Student: A phenylalanine sits in a loop at this site on the target, peptide-methionine (R)-S-oxide reductase from Alphaproteobacteria.

The target sequence is: MKFAPILALALLAAGGAGYYAYAQTRQPALHTERSPNALERLRNWVMDRNGTERAFDNQYWDHHETGIYVEARTGEALFASTNKFDSGSGWPSFTTPIDPDNIILREDNALGMRRIEVRSRRGNAHLGHVFDDGPRNSGGQRFCINSCAIRFIPRARMEAEGYGRYLSIVDGTAQTASR

The starting minibinder, 65 residues long, is: MTDEEFLRRLKRSLAHQVRRSERNGKSVNEIRFHFPDGKSLTAAEVIQMVQRGLLKELIKLYERY

Modelled complex:
């Protein structure tokens, strides 16, 4: 008998594996259903005007493929799948950038909050924010990134697209890019 | 996105995070869900809000700006 009242939390935990299998077969499609003009307007609002996508309604919040995330406009490498974790925030979260030299950190006092803005170095575009509430065993940081500011390069395409230098990070043999 | 779809996606994130963190020796009282303003709730608190039917309150936590 599997449905005792104590199992309410166990159903969440036990359902986790079943739910993950179900979720992997039912791709969330809401952000991919926007027209190309709507997606471009969203990207411009986020990257140029410091907008923030809606939680759980963005391309990469539950994305788990192996590869890297590059700046959507410039292609500069920003984050690796091996540093991605599920923070519950509703946005893609990373423990560290793939190359700290590709990131600019800037104080952000907007909206009565003190946050640290994350920008791309080459594109000088808003990506999101970094917080010090990340996993302690991975350096304590949480880079919370807007999906529309990045695009995913699967591991299989990395060499062909010029990202071969990051394969060691994606394959788990290095934490960040060689400096 | 409908409220029903939001809840479905939140539950998916919760289940994934809880399962991975339990493998790492963390309980639902030690796993945190982070909001845009830098505040957080434990997974246990989020589960409790779901069980109490507080979906609108959960949505408000995520909709800062």
């Amino acid at each position: 008998m599997k449905f005792a009242p104590i199992l309410a939390l166990a159903l969440l935990a036990a359902g986790g594996a079943g739910y993950y299998a179900y979720a992997q077969t039912r791709q969330p499609a809401l952000h991919t259903e926007r027209s190309p003009n709507a997606l471009e307007r969203l990207r411009n609002w986020v990257m140029d005007r410091n907008g923030t996508e809606r939680a759980f309604d963005n391309q990469y919040w539950d994305h788990h493929e192996t590869g890297i995330y590059v700046e959507a406009r410039t292609g500069e490498a920003l984050f690796a799948s091996t540093n991605k974790f599920d923070s519950g925030s509703g946005w893609p979260s990373f423990t560290t950038p793939i190359d700290p030299d590709n990131i600019i950190l800037r104080e952000d006092n907007a909206l009565g909050m003190r946050r640290i803005e994350v920008r791309s170095r080459r594109g000088n575009a808003h990506l999101g924010h970094v917080f010090d509430d990340g996993p302690r065993n991975s350096g304590g940081q949480r880079f919370c990134i807007n999906s529309c500011a990045i695009r995913f390069i699967p591991r299989a395409r990395m060499e062909a697209e010029g990202y071969g230098r990051y394969l060691s990070i994606v394959d788990g043999t290095a934490q960040t890019a060689s400096r | 996105m409908t409220d029903e779809e939001f809840l479905r996606r939140l539950k998916r994130s919760l289940a994934h995070q809880v399962r991975r963190s339990e493998r790492n020796g963390k309980s639902v009282n030690e796993i945190r869900f982070h909001f845009p303003d830098g505040k957080s709730l434990t997974a246990a608190e989020v589960i409790q809000m779901v069980q109490r039917g507080l979906l609108k309150e959960l949505i408000k936590l995520y909709e800062r700006y």

Tutor: The structures and outcomes are all computed predictions, untested by experiment.

Student: In helix 1, binder R9 lies against target F56 and W61 and hydrogen-bonds to the F56 backbone. Is the R9Y variant predicted to be the better binder?

Tutor: No, predicted far worse, with no reliable bound arrangement. Perhaps tyrosine's hydroxyl, held on a rigid ring, fits poorly here.

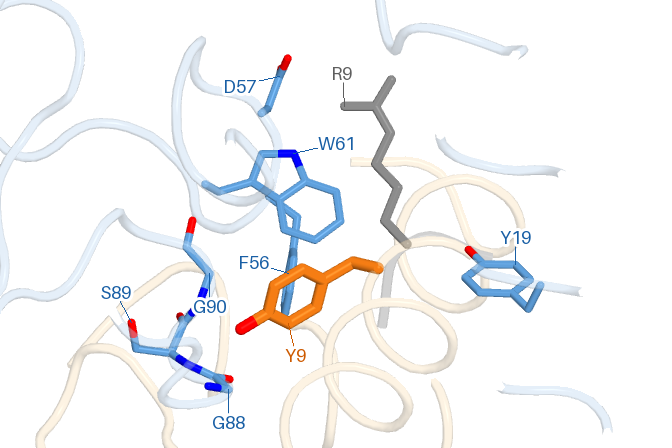
R9Y laid onto the earlier pose, with the old side chain gray, the new one orange, and target residues including F56 and W61 blue. Throughout, dashed lines are the polar contacts of just the one model drawn; the description keeps to bonds found in a majority of the models.

Student: Binder H16 rests on target H64 and D86. True or false: changing both positions, with R9L/H16N, would boost predicted affinity.

Tutor: True, predicted affinity rises sharply, making this the best design so far. In a shifted pose, binder L9 touches target F56 and W61, and binder N16 hydrogen-bonds to target D62. Leucine plausibly suits the aromatic rings, and an amide the carboxylate, but neither swap can take sole credit.

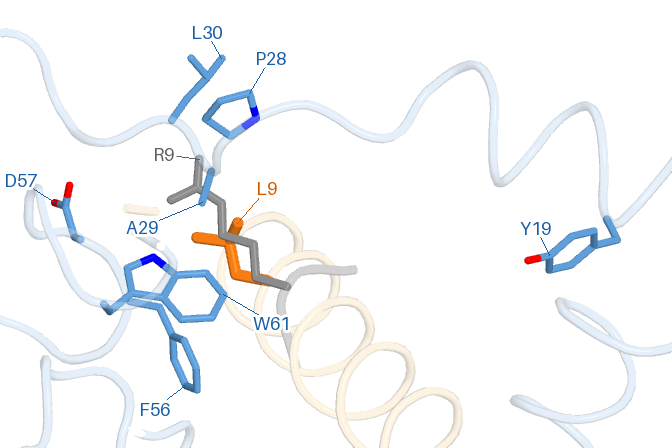
R9L beside target F56 and W61.

Student: Binder R19, in helix 1, has no steady target contact. Does R19Q damage predicted binding?

Tutor: It doesn't; modelled binding is stable, and the swap is set aside. The pose shifts, and glutamine only grazes target L7, probably adding little.

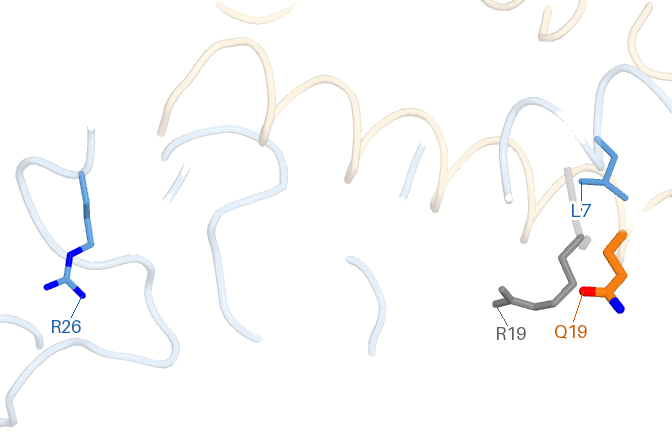
R19Q with target L7 and R26.

Student: Binder Q17, in helix 1, hydrogen-bonds to the target's D86 backbone, while binder F33, in strand 1, rests on target G88. Is Q17N/F33L predicted to bind better?

Tutor: No, predicted far worse. The pose moves, and both replacements merely brush the target loop around S87 and G88. The smaller side chains may lack reach, though either swap could be responsible.

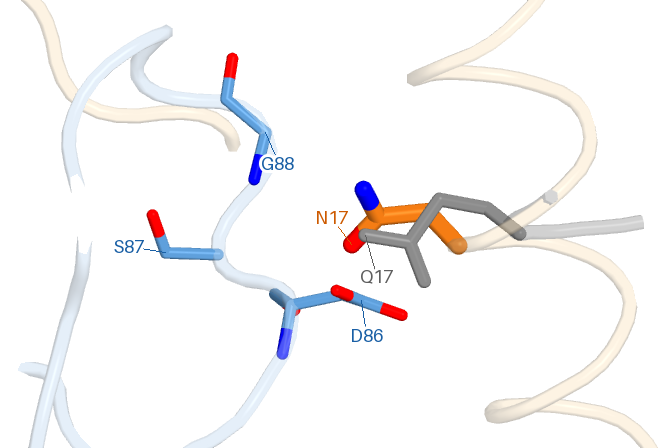
Q17N beside target D86, S87 and G88.

Student: In helix 1, binder R12 forms a salt bridge with target D62, hydrogen-bonds to the target's Q27 backbone and touches its P28, A29 and W61. True or false: R12L would raise computed affinity.

Tutor: False; computed affinity goes down. Leucine scarcely reaches target W61 and D62 and cannot make either polar interaction, which likely explains the drop.

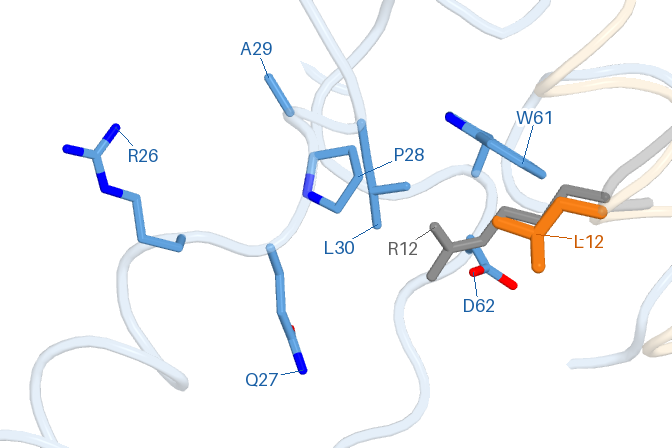
R12L with target Q27, P28, W61 and D62.

Student: Binder N29 sits in a loop without lasting target contact. Does N29A harm predicted binding?

Tutor: It doesn't; predicted binding improves, and N29A joins the best design so far. Alanine makes no steady contact either. The pose shifts, bringing binder L14 onto target L11 while other contacts come and go, so the cause is unclear.

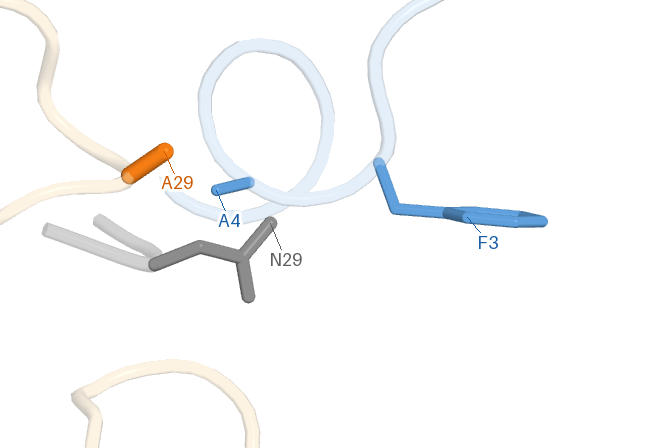
N29A with target F3 and A4.

Student: Binder loop residue P36 leans on target W91, and its backbone hydrogen-bonds to target R115. Is P36A predicted to be the better binder?

Tutor: No, predicted comparable, so proline stays. Alanine keeps both interactions, suggesting that the proline ring is dispensable.

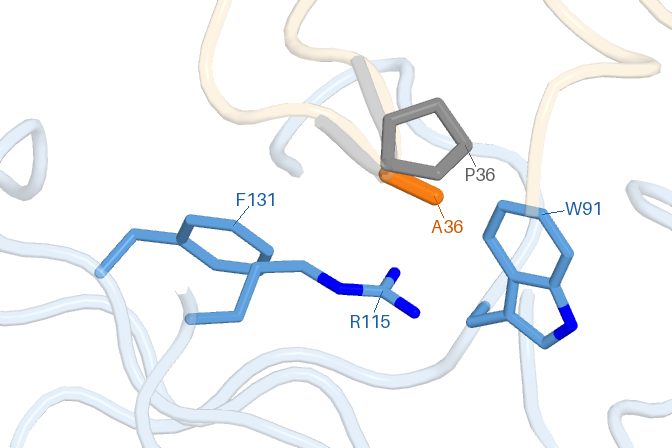
P36A beside target W91, R115 and F131.

Student: Binder L14, in helix 1, touches target L11, and binder loop residue K26 skims target N137. True or false: L14R/K26R would boost expected affinity.

Tutor: False; expected affinity falls steeply, and no dependable pose emerges. Placing a charge against a target leucine is a plausible cause, but the two swaps aren't separated.

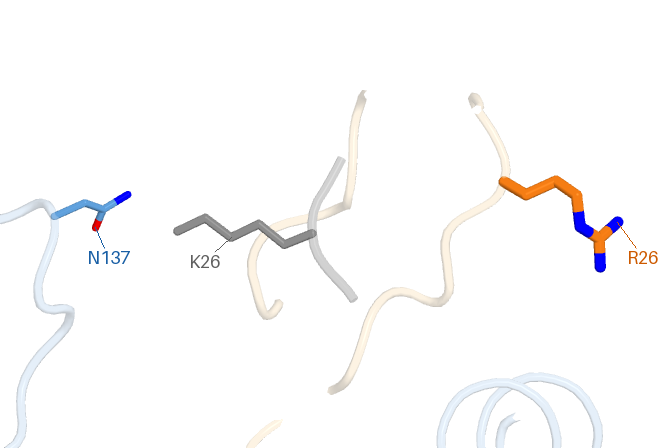
K26R laid onto the earlier pose, with target N137.

Student: Binder N16 hydrogen-bonds to target D62 and touches D86, while the binder's terminal Y65 lies on target T52 and W91. Assess whether N16S/Y65F damages predicted binding.

Tutor: It doesn't; predicted binding holds, though neither swap is kept. Serine only grazes target H64 and D86, while phenylalanine preserves tyrosine's contacts. Neither the amide nor the tyrosine hydroxyl seems essential in this combination.

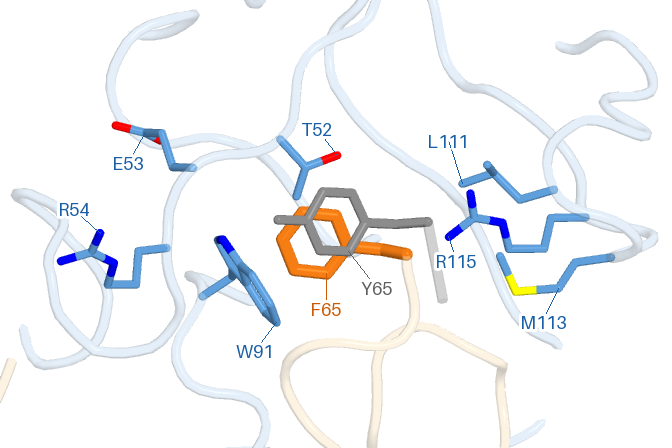
Y65F beside target T52 and W91.

Student: The binder's first residue, M1, touches target F56 and D57, and binder L9 touches target F56 and W61. Is M1L/L9F predicted to bind better?

Tutor: No, predicted comparable, and the pair is left behind. Both positions keep their partners, and binder F9 adds target L30. A ring can apparently fit, so tyrosine's earlier trouble may reflect its hydroxyl or the different surrounding sequence.

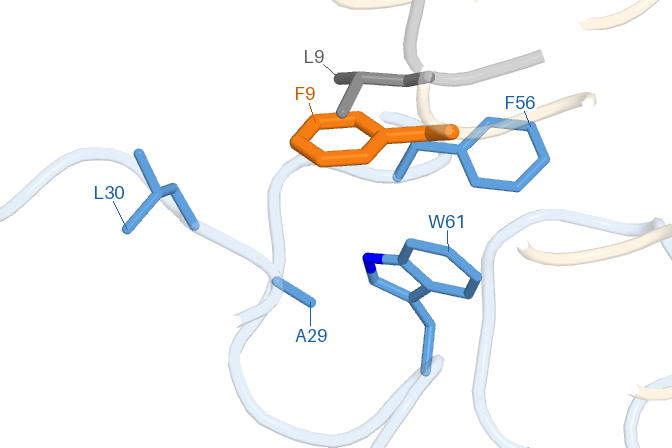
L9F with target L30, F56 and W61.

Student: Binder R20, in helix 1, forms a salt bridge with target D86, touches the target's F85 and hydrogen-bonds to its K84 backbone. True or false: R20Q would raise modelled affinity.

Tutor: True, modelled affinity goes up, giving a new best design so far. Glutamine stays on target F85 and hydrogen-bonds to the D86 backbone. Binder S13 and N16 gain hydrogen bonds to target D86, and binder L10 meets target F56. Removing arginine may free the aspartate for those other donors.

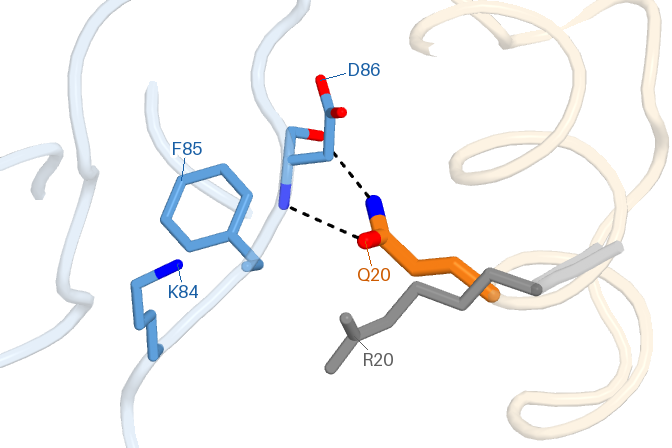
R20Q beside target K84, F85 and D86.

Student: Binder Y65 still rests on target T52 and W91. Does Y65V hurt predicted binding?

Tutor: It doesn't; predicted binding is steady, and tyrosine stays. Valine reaches the same partners, so a modest hydrophobic side chain seems sufficient.

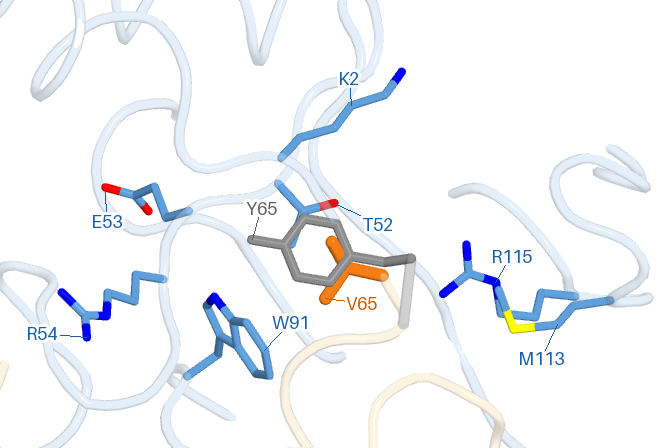
Y65V with target T52 and W91.

Student: In helix 3, binder Y62 nestles against target A55, F56 and S89 and hydrogen-bonds to the target's G88 backbone. Is Y62Q predicted to be the better binder?

Tutor: No, predicted far worse. Glutamine retains only target A55, while binder L10 loses target F56 and binder Y65 loses target W91. Tyrosine probably anchors this region by supplying a broad ring and a hydrogen bond together.

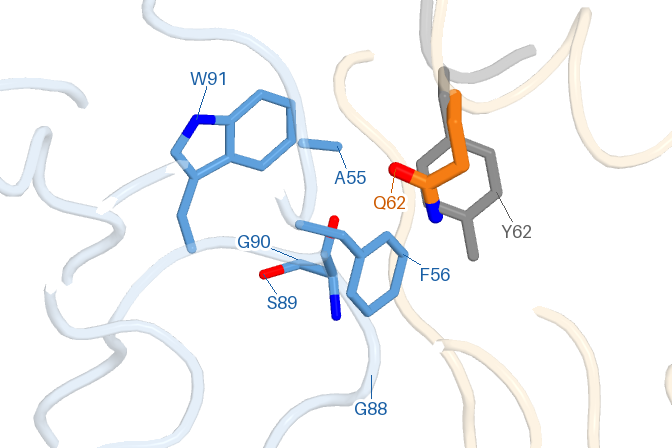
Y62Q among target A55, F56, G88 and S89.

Student: Binder R19 still lacks a steady partner on the target. True or false: R19A would boost predicted affinity.

Tutor: False; predicted affinity stays level, and arginine remains. Alanine has no lasting contact either, so this position likely contributes little.

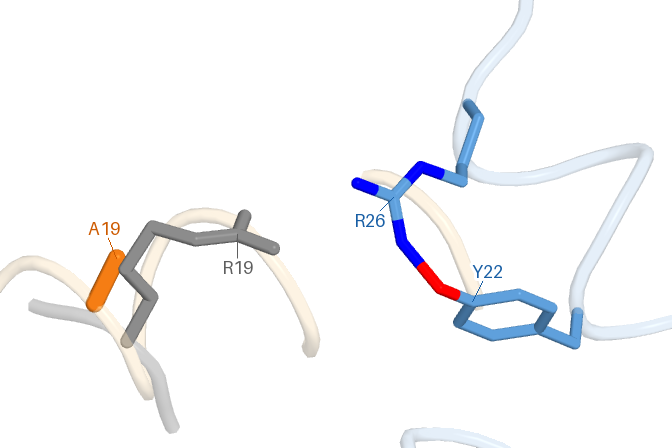
R19A with target Y22 and R26.

Student: Binder R12 retains its salt bridge to target D62 and its contacts with target Q27, P28, A29 and W61. Assess whether R12Q damages computed binding.

Tutor: It doesn't; computed binding is about the same, and the swap isn't adopted. Glutamine lies against target W61 and hydrogen-bonds to target D62. Given leucine's poorer showing, a polar partner for that aspartate may matter more than a charge.

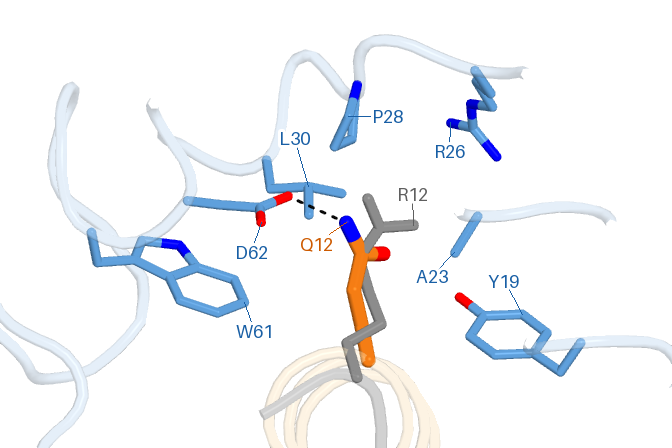
R12Q beside target P28, W61 and D62.

Student: Binder A15, in helix 1, makes no regular target contact. Is A15W predicted to bind better?

Tutor: No, predicted worse. Tryptophan reaches target Y22, but binder L10 comes off target F56 and binder Y65 off target W91. Its bulk may disturb packing worth more than the new contact.

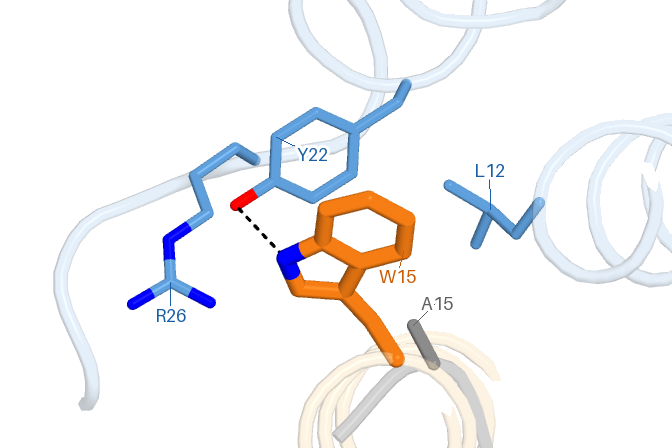
A15W with target L12, Y22 and R26.

Student: Binder I47, in helix 2, sits against target L7 and L11. True or false: I47F would raise expected affinity.

Tutor: False; expected affinity stays level, so isoleucine is retained. Phenylalanine makes no steady target contact, which suggests that this position's hold on the target helix counts for little.

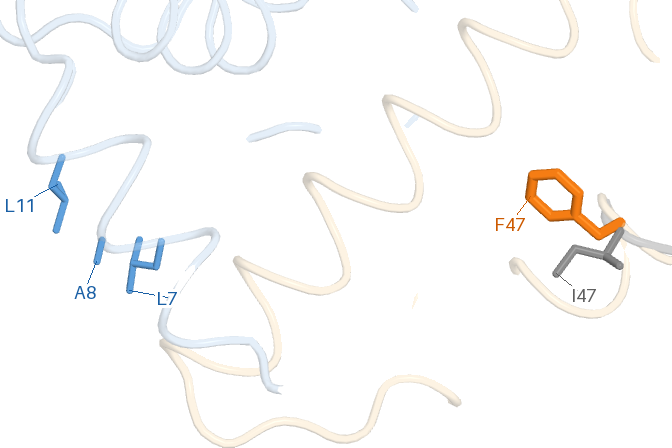
I47F with target L7, A8 and L11.

Student: Which design comes out best overall?

Tutor: The one carrying R9L/H16N/R20Q/N29A, predicted to bind far better than the start, with a confidently modelled interface.

Its sequence is: MTDEEFLRLLKRSLANQVRQSERNGKSVAEIRFHFPDGKSLTAAEVIQMVQRGLLKELIKLYERY

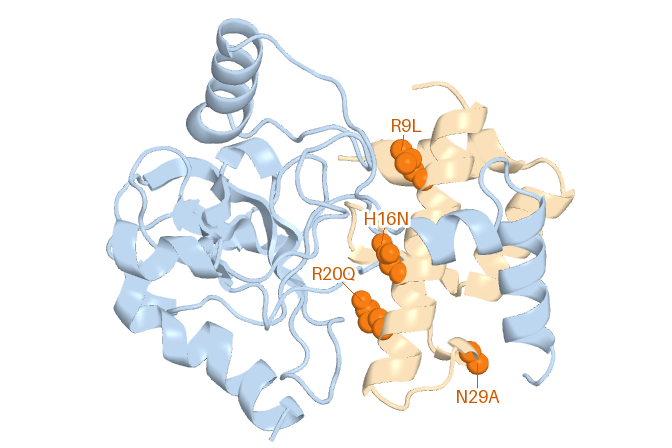
The whole final complex, with the target pale blue, the binder pale orange and side chains that differ from the start as orange spheres.

Student: What does this target want from a binder?

Tutor: The predictions favor hydrophobic cover for target F56 and W61, with hydrogen bonds around it. Binder M1, F6, L9 and L10 gather on target F56, and tyrosine at binder position 62 both packs there and bonds to the target's G88 backbone.

For target D62 and D86, they favor polar side chains along binder helix 1: arginine or glutamine at 12, glutamine over arginine at 20, and S13 and N16 as additional donors. Binder Q17 and F33 are best kept together along the target's D86 to G88 loop. Alanine is favored over asparagine at binder position 29, for unclear reasons, while 19, 36, 47 and 65 tolerate the swaps tried.

In the binder, the predictions argue against tyrosine at 9, leucine at 12, tryptophan at 15, glutamine at 62, and the pairs Q17N/F33L and L14R/K26R.